# Varying a minibinder against a YCII-related protein

The target is a YCII-related domain-containing protein from Bacillales. Its site is a mostly helical surface that mixes hydrophobic and charged side chains, bordered by a strand.

Target sequence: MAYFAAILEMQDESKNLTYRPHHLEYLEQLGKEGKVFAKGPFGDGSGGMVIYIADNVEKAKQLAENDPYVQEGVRKLDLREWKLQLVQA

The binder has 71 residues and meets this site mainly with its second and third helices.

Starting sequence: SLTPEELAELREIYAALIADEDAFPKSPASPEDILEAARFFDKNAGRFSEKEEIELSRRLAKIIEKYRARQ

Modelled complex:
């Protein structure tokens, strides 16, 4: 079980509004299944990031590519394994 | 142009995104205003529960769908 960072760079802003509810619903469902660690938009409006929980990169790729934002060409996917180390505050 | 009903709905969504309704520009409705709402929504994503965020997103999507259907 590992963590995978999916960077979702804005590719077609005109479609973003149409597919945002589908994207959020997809992530909500995966979150209930324990497959999403964190998500949120970048502050500069360039896109957002989802941190997936999956057994390997192939399964993480399946999760990330099924995102409506990726399926509909709204955002460009850049997926990388993230060797997460939480820092104590 | 957006209908008066669509403009009213867009303004309600803007008010829900920011506590101060006067903080949003009040301009004639256009497709650009819908894109601006989406940008403001992203900038304020941390202010709402996930459920509220989904609902606001559905309301925005409905406005753009209605607009595009009559173009």
């Amino acid at each position: 079980m590992a963590y995978f960072a999916a960077i979702l760079e804005m590719q077609d802003e005109s479609k973003n509004l149409t597919y945002r509810p589908h994207h959020l619903e997809y992530l909500e469902q995966l979150g209930k299944e324990g497959k999403v660690f964190a998500k949120g938009p970048f502050g500069d409006g360039s896109g957002g990031m989802v941190i997936y929980i999956a057994d390997n990169v192939e399964k993480a790729k399946q999760l990330a590519e099924n995102d409506p934002y990726v399926q509909e060409g709204v955002r460009k996917l850049d997926l990388r394994e993230w060797k997460l180390q939480l820092v104590q505050a | 142009s957006l209908t008066p009903e669509e403009l009213a709905e867009l303004r309600e969504i803007y008010a829900a995104l920011i506590a101060d309704e006067d903080a949003f520009p009040k301009s004639p409705a256009s497709p650009e205003d819908i894109l601006e709402a989406a940008r403001f929504f992203d900038k304020n994503a941390g202010r709402f529960s996930e459920k509220e965020e989904i609902e606001l997103s559905r309301r925005l999507a409905k406005i753009i769908e209605k607009y595009r259907a009559r173009q």

All structures here are predicted, and every change in binding is computed from them rather than measured. Each design is made from the best one so far, called the parent.

## I64L

Binder I64, on helix 3, rests against target L17. In simulations of the complex, the I64L variant is predicted to bind more favorably than the parent, and the mutation is carried forward. Leucine keeps that contact and binder A61 now reaches L17 too, although binder R68 loses its hydrogen bond to target T18 and binder S57 no longer rests on target R20. Leucine's shape may let the helix settle better around L17.

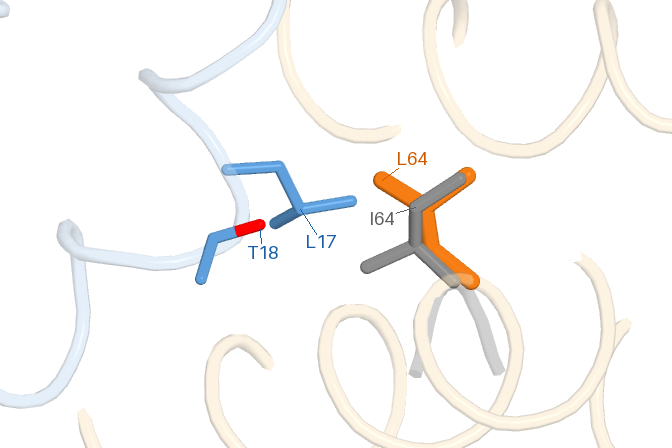
I64L, with the old side chain in gray, the new in orange, and target L17 and T18 in blue. Each close-up shows one of several predicted models, with close polar atoms joined by dashes; the discussion ignores those that don't recur across predictions.

## I54S

Binder I54, on helix 3, lies across target L24, E25 and E28. What I54S does is sharply reduce predicted binding. The variant cannot be placed reliably on the target; presumably a small polar serine cannot replace isoleucine's nonpolar surface.

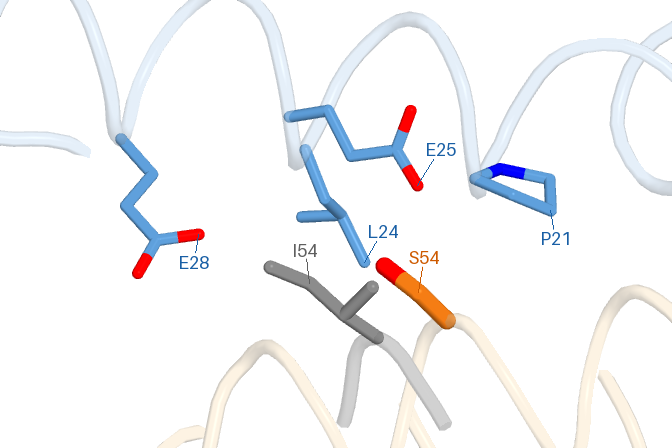
I54S with target P21, L24, E25 and E28.

## F41L

Consider F41L, which replaces a helix 2 ring lying against target R20. Predicted affinity rises relative to the parent, and the mutation is kept. Leucine only grazes R20, while binder S57 regains contact with it. Removing the ring may give the arginine more room.

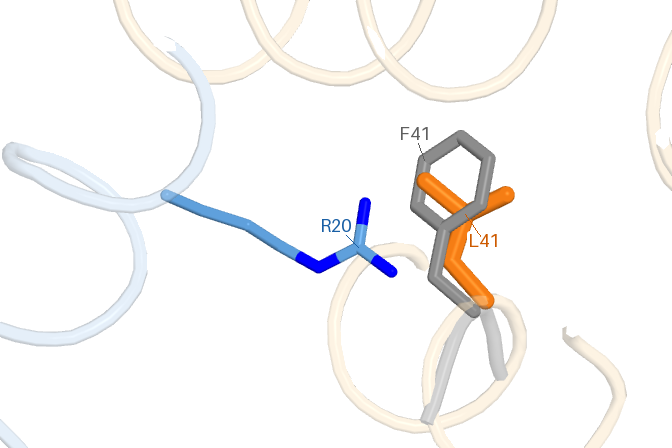
F41L beside target R20.

## D42I

Binder D42, on helix 2, forms a salt bridge with target R20. Carrying D42I, the binder is expected to be far weaker than the parent. Isoleucine touches target R20 and P41, but nonpolar contact apparently cannot make up for the charge pair.

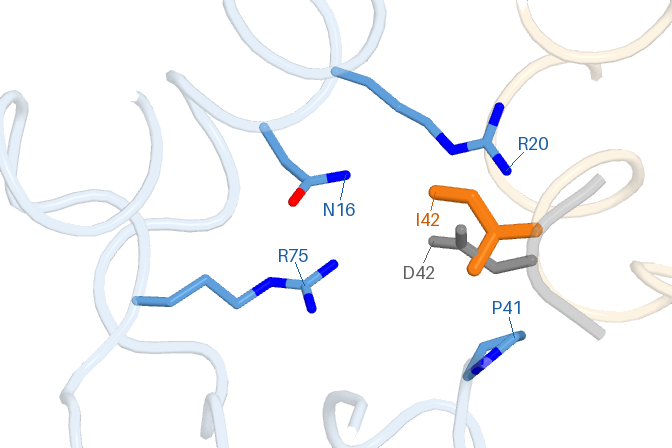
D42I with target N16, R20, P41 and R75.

## S57R

Binder S57, on helix 3, sits against target R20 and P21 and hydrogen-bonds to the arginine. In the modelled complex, S57R binds much less favorably than the parent. The new side chain reaches target L17 and R20, and binder D42 loses its salt bridge. Bulk and positive charge beside R20 probably both hurt.

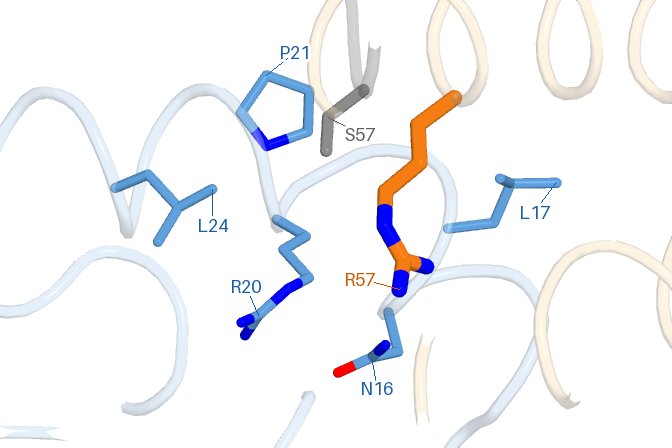
S57R among target N16, L17, R20, P21 and L24.

## I54V+A61M

On helix 3, binder I54 covers target L24, E25 and E28, while binder A61 meets target L17 and P21. Together, I54V+A61M greatly reduces computed binding. Valine no longer reaches E28, and methionine contacts target T18 and P21 but not L17. Either mutation could be responsible.

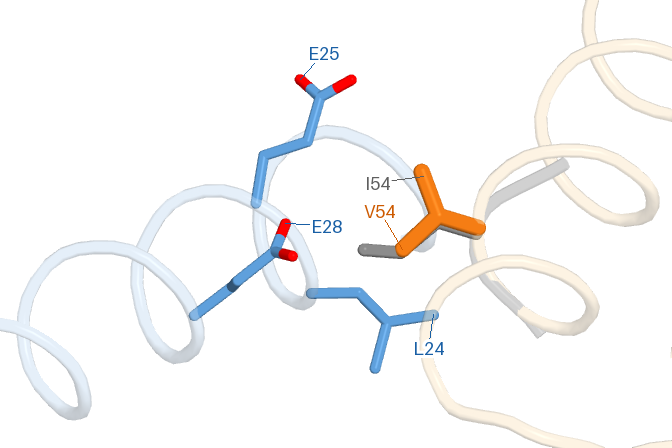
I54V with target L24, E25 and E28.

## S57D

Take S57D, which puts an acid in place of the serine hydrogen-bonded to target R20. Predicted affinity falls far below the parent's. Aspartate does form a salt bridge with R20, but binder I54 loses target E25 and E28. Since both charges fare badly here, the position may simply need a small residue.

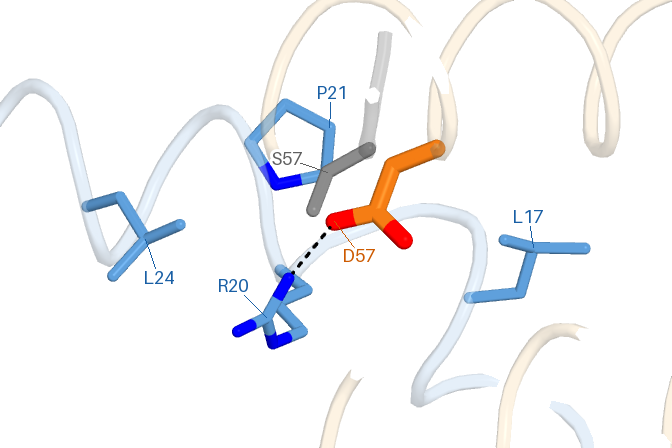
S57D with target L17, R20, P21 and L24.

## L41S

Binder L41 makes only glancing contact with target R20. With L41S, the binder is predicted to be about as strong as the parent, which stays in place. Serine also just brushes R20; binder L35 gains contact with target L17, and binder E53 loses a salt bridge to R20. Leucine's hydrophobic surface seems to contribute little here.

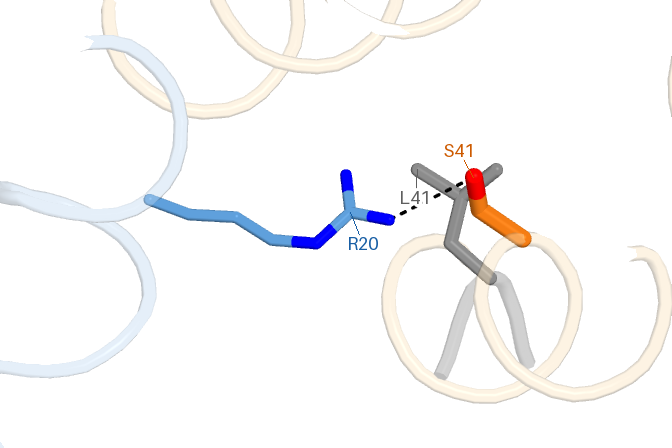
L41S beside target R20.

## D42Y+E53Q

Binder D42 and E53, from helices 2 and 3, both form salt bridges with target R20. In simulations, D42Y+E53Q is predicted to bind far less favorably than the parent. Tyrosine lies against target R20 and G45, and glutamine hydrogen-bonds to R20. Losing negative charge around the arginine is the likely cost, though the mutations' shares cannot be separated.

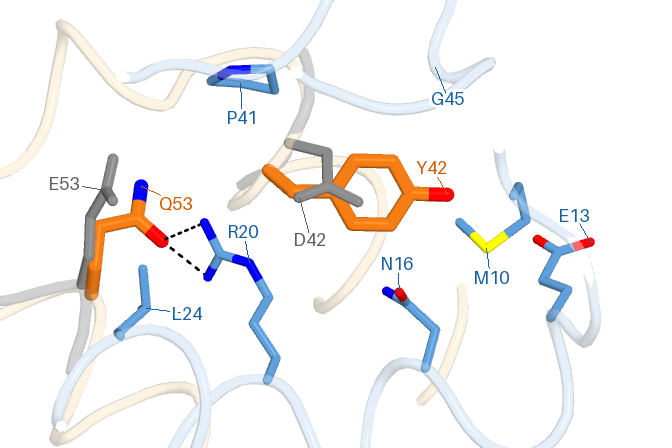
D42Y+E53Q with nearby target residues, including R20, P41 and G45.

## L60G

Binder L60, on helix 3, leans on target L17. The computed effect of L60G is a large loss of binding. Glycine hardly reaches L17, so the mutation probably gives up hydrophobic packing, and it may also loosen the helix.

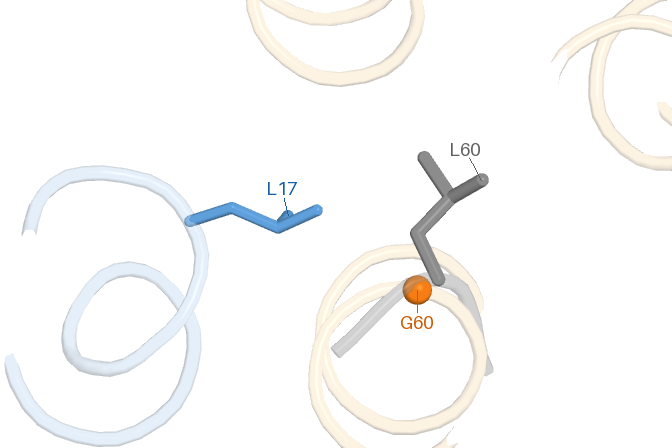
L60G beside target L17.

## I54H+L60F

Consider I54H+L60F, which changes both the isoleucine over target L24, E25 and E28 and the leucine on target L17. Modelled affinity is much lower than the parent's. No dependable arrangement of the complex emerges, so contacts cannot tell us whether one ring or both fit poorly.

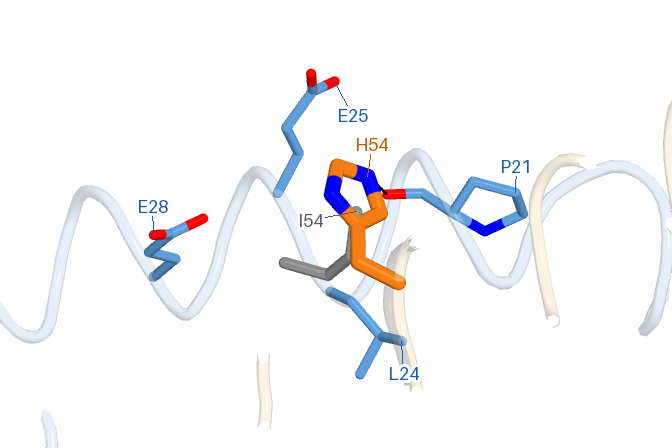
I54H with target P21, L24, E25 and E28.

## R58I

Binder R58, on helix 3, touches target P21 and pairs with target E25. Carrying R58I, the binder is expected to be weaker than the parent. Isoleucine preserves the P21 contact but not the salt bridge, suggesting that the charge is useful.

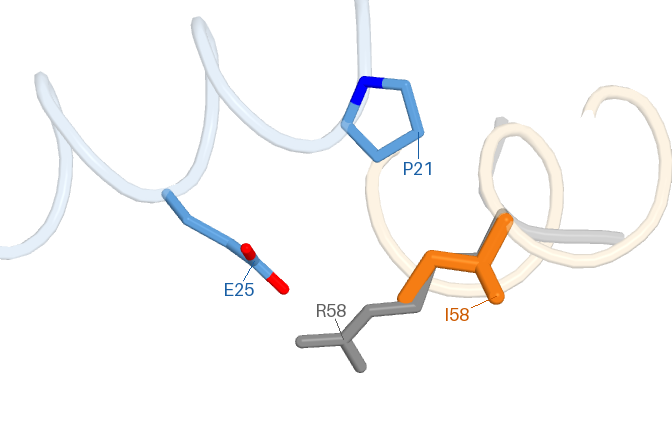
R58I with target P21 and E25.

## L41D+D42K

Binder L41 skims target R20, and its neighbor D42 pairs with that arginine. In the modelled complex, L41D+D42K binds far less favorably than the parent. The new aspartate finds no lasting partner on the target, while lysine brings positive charge close to R20. Binder A38 and A45 lose target L17 and P41, respectively. Repulsion is a plausible cause, though neither mutation is tested alone.

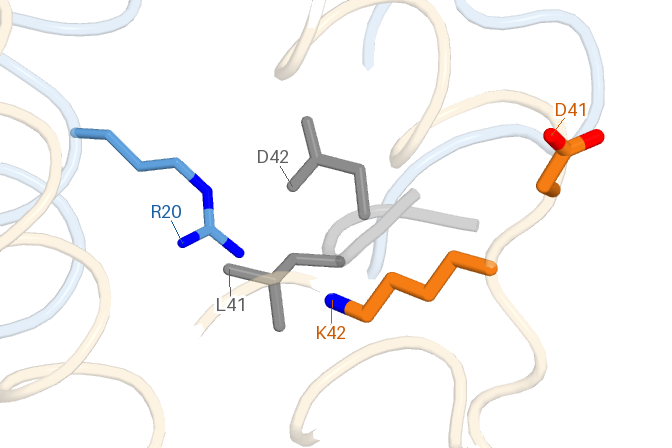
L41D+D42K near target R20, with the old binder superimposed on the new pose.

## E50S

Binder E50, early in helix 3, forms a salt bridge with target K39 and lies against the like-charged target E28. What E50S does is cut predicted binding severely. The variant has no trustworthy placement, but I would infer that the bridge outweighs any repulsion from E28.

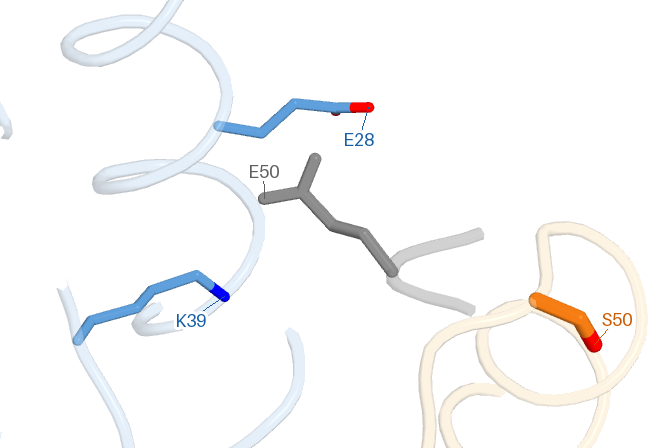
E50S with target E28 and K39, the variant superimposed on the earlier design's pose.

## L41Y

Take L41Y, at the leucine that lightly touches target R20. Relative to the parent, predicted affinity is lowered. Tyrosine makes fuller contact with R20, as phenylalanine did, which suggests that an aromatic ring is unhelpful beside this arginine.

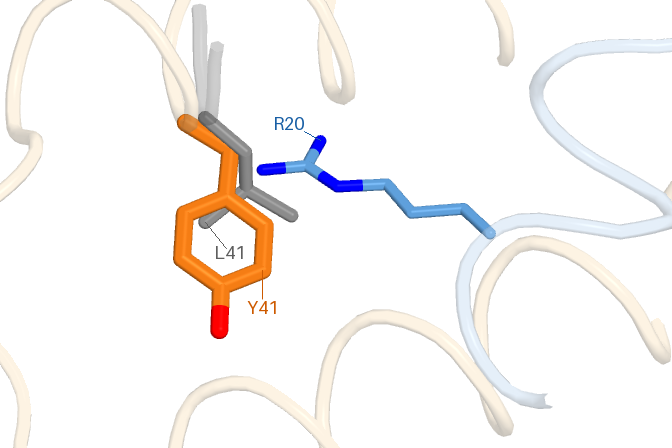
L41Y beside target R20.

## A61K

Binder A61 nestles against target L17 and P21. With A61K, the binder is predicted to be weaker than the parent. Lysine keeps the P21 contact and hydrogen-bonds to target H22 and the backbone of target T18, but leaves L17. Those bonds may not repay the lost packing and the cost of partly burying a charge.

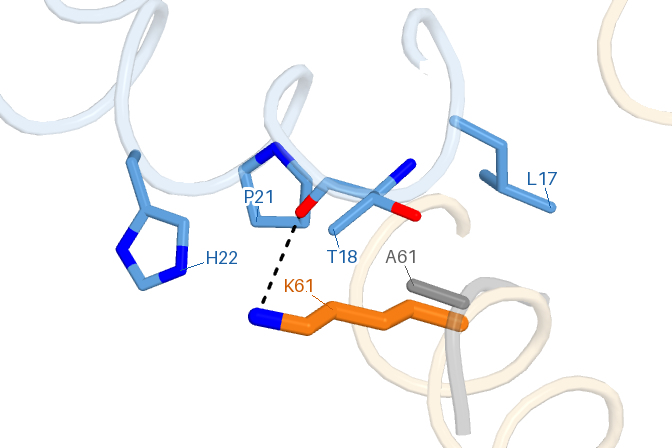
A61K with target L17, T18, P21 and H22.

## P31E+S49T

Neither binder P31, in helix 2, nor binder S49, in the loop before helix 3, has a persistent target contact. In simulations, P31E+S49T is predicted to bind more favorably than the parent, and both mutations are kept. The new residues make no steady contact either, though binder L35 now meets target L17. The effect may be indirect; the contacts do not clearly explain it or single out either mutation.

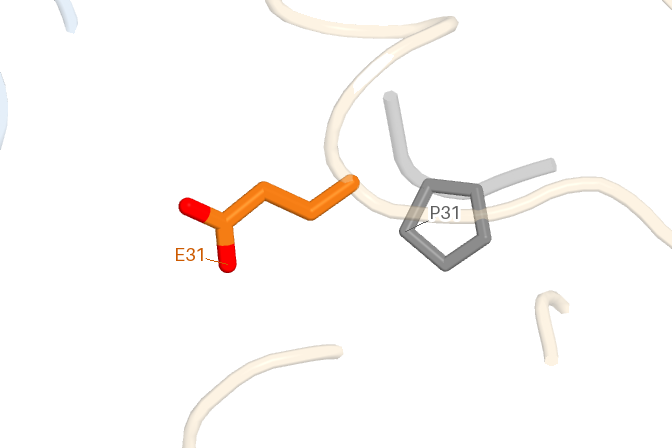
P31E, with no target residue near enough to be drawn.

## P31E+F41L+S49T+I64L

The best design overall carries these four mutations and is predicted to bind far better than the start, with a confidently modelled interface.

Final sequence: SLTPEELAELREIYAALIADEDAFPKSPASEEDILEAARFLDKNAGRFTEKEEIELSRRLAKILEKYRARQ

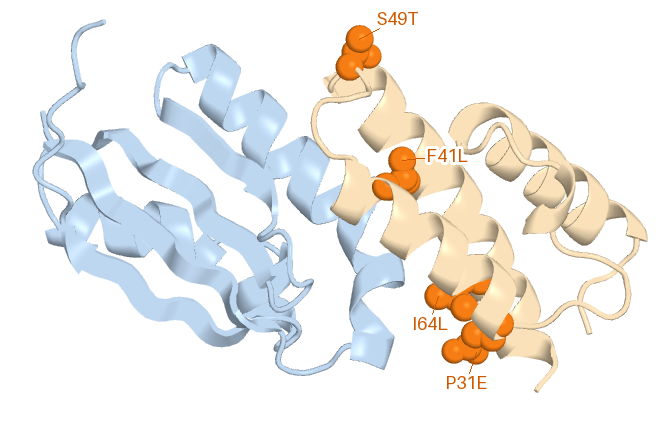
The final complex, with the target pale blue, the binder pale orange, and side chains that differ from the start as orange spheres.

## What the target wants from a binder

The predictions favor nonpolar cover for target L17, supplied by binder L35, A38, L60, A61 and L64. Leucine does better than isoleucine at 64 and far better than glycine at 60, while alanine does better than lysine at 61. Binder position 54 favors isoleucine over target L24, E25 and E28; every design that replaces it fares much worse.

Around that packing, the predictions favor complementary charges: binder D42 with target R20, binder E50 with target K39, and binder R58 with target E25. Binder R39 also pairs with target E13, though it is never varied.

Next to target R20, the preferred binder residues are modest in size, with serine at 57 and leucine or serine at 41. The changes to avoid are aromatic rings at 41, larger charged residues at 57, and loss of the acids at 42 and 50. A new salt bridge or hydrogen bond does not necessarily improve predicted binding when existing packing is lost along with it.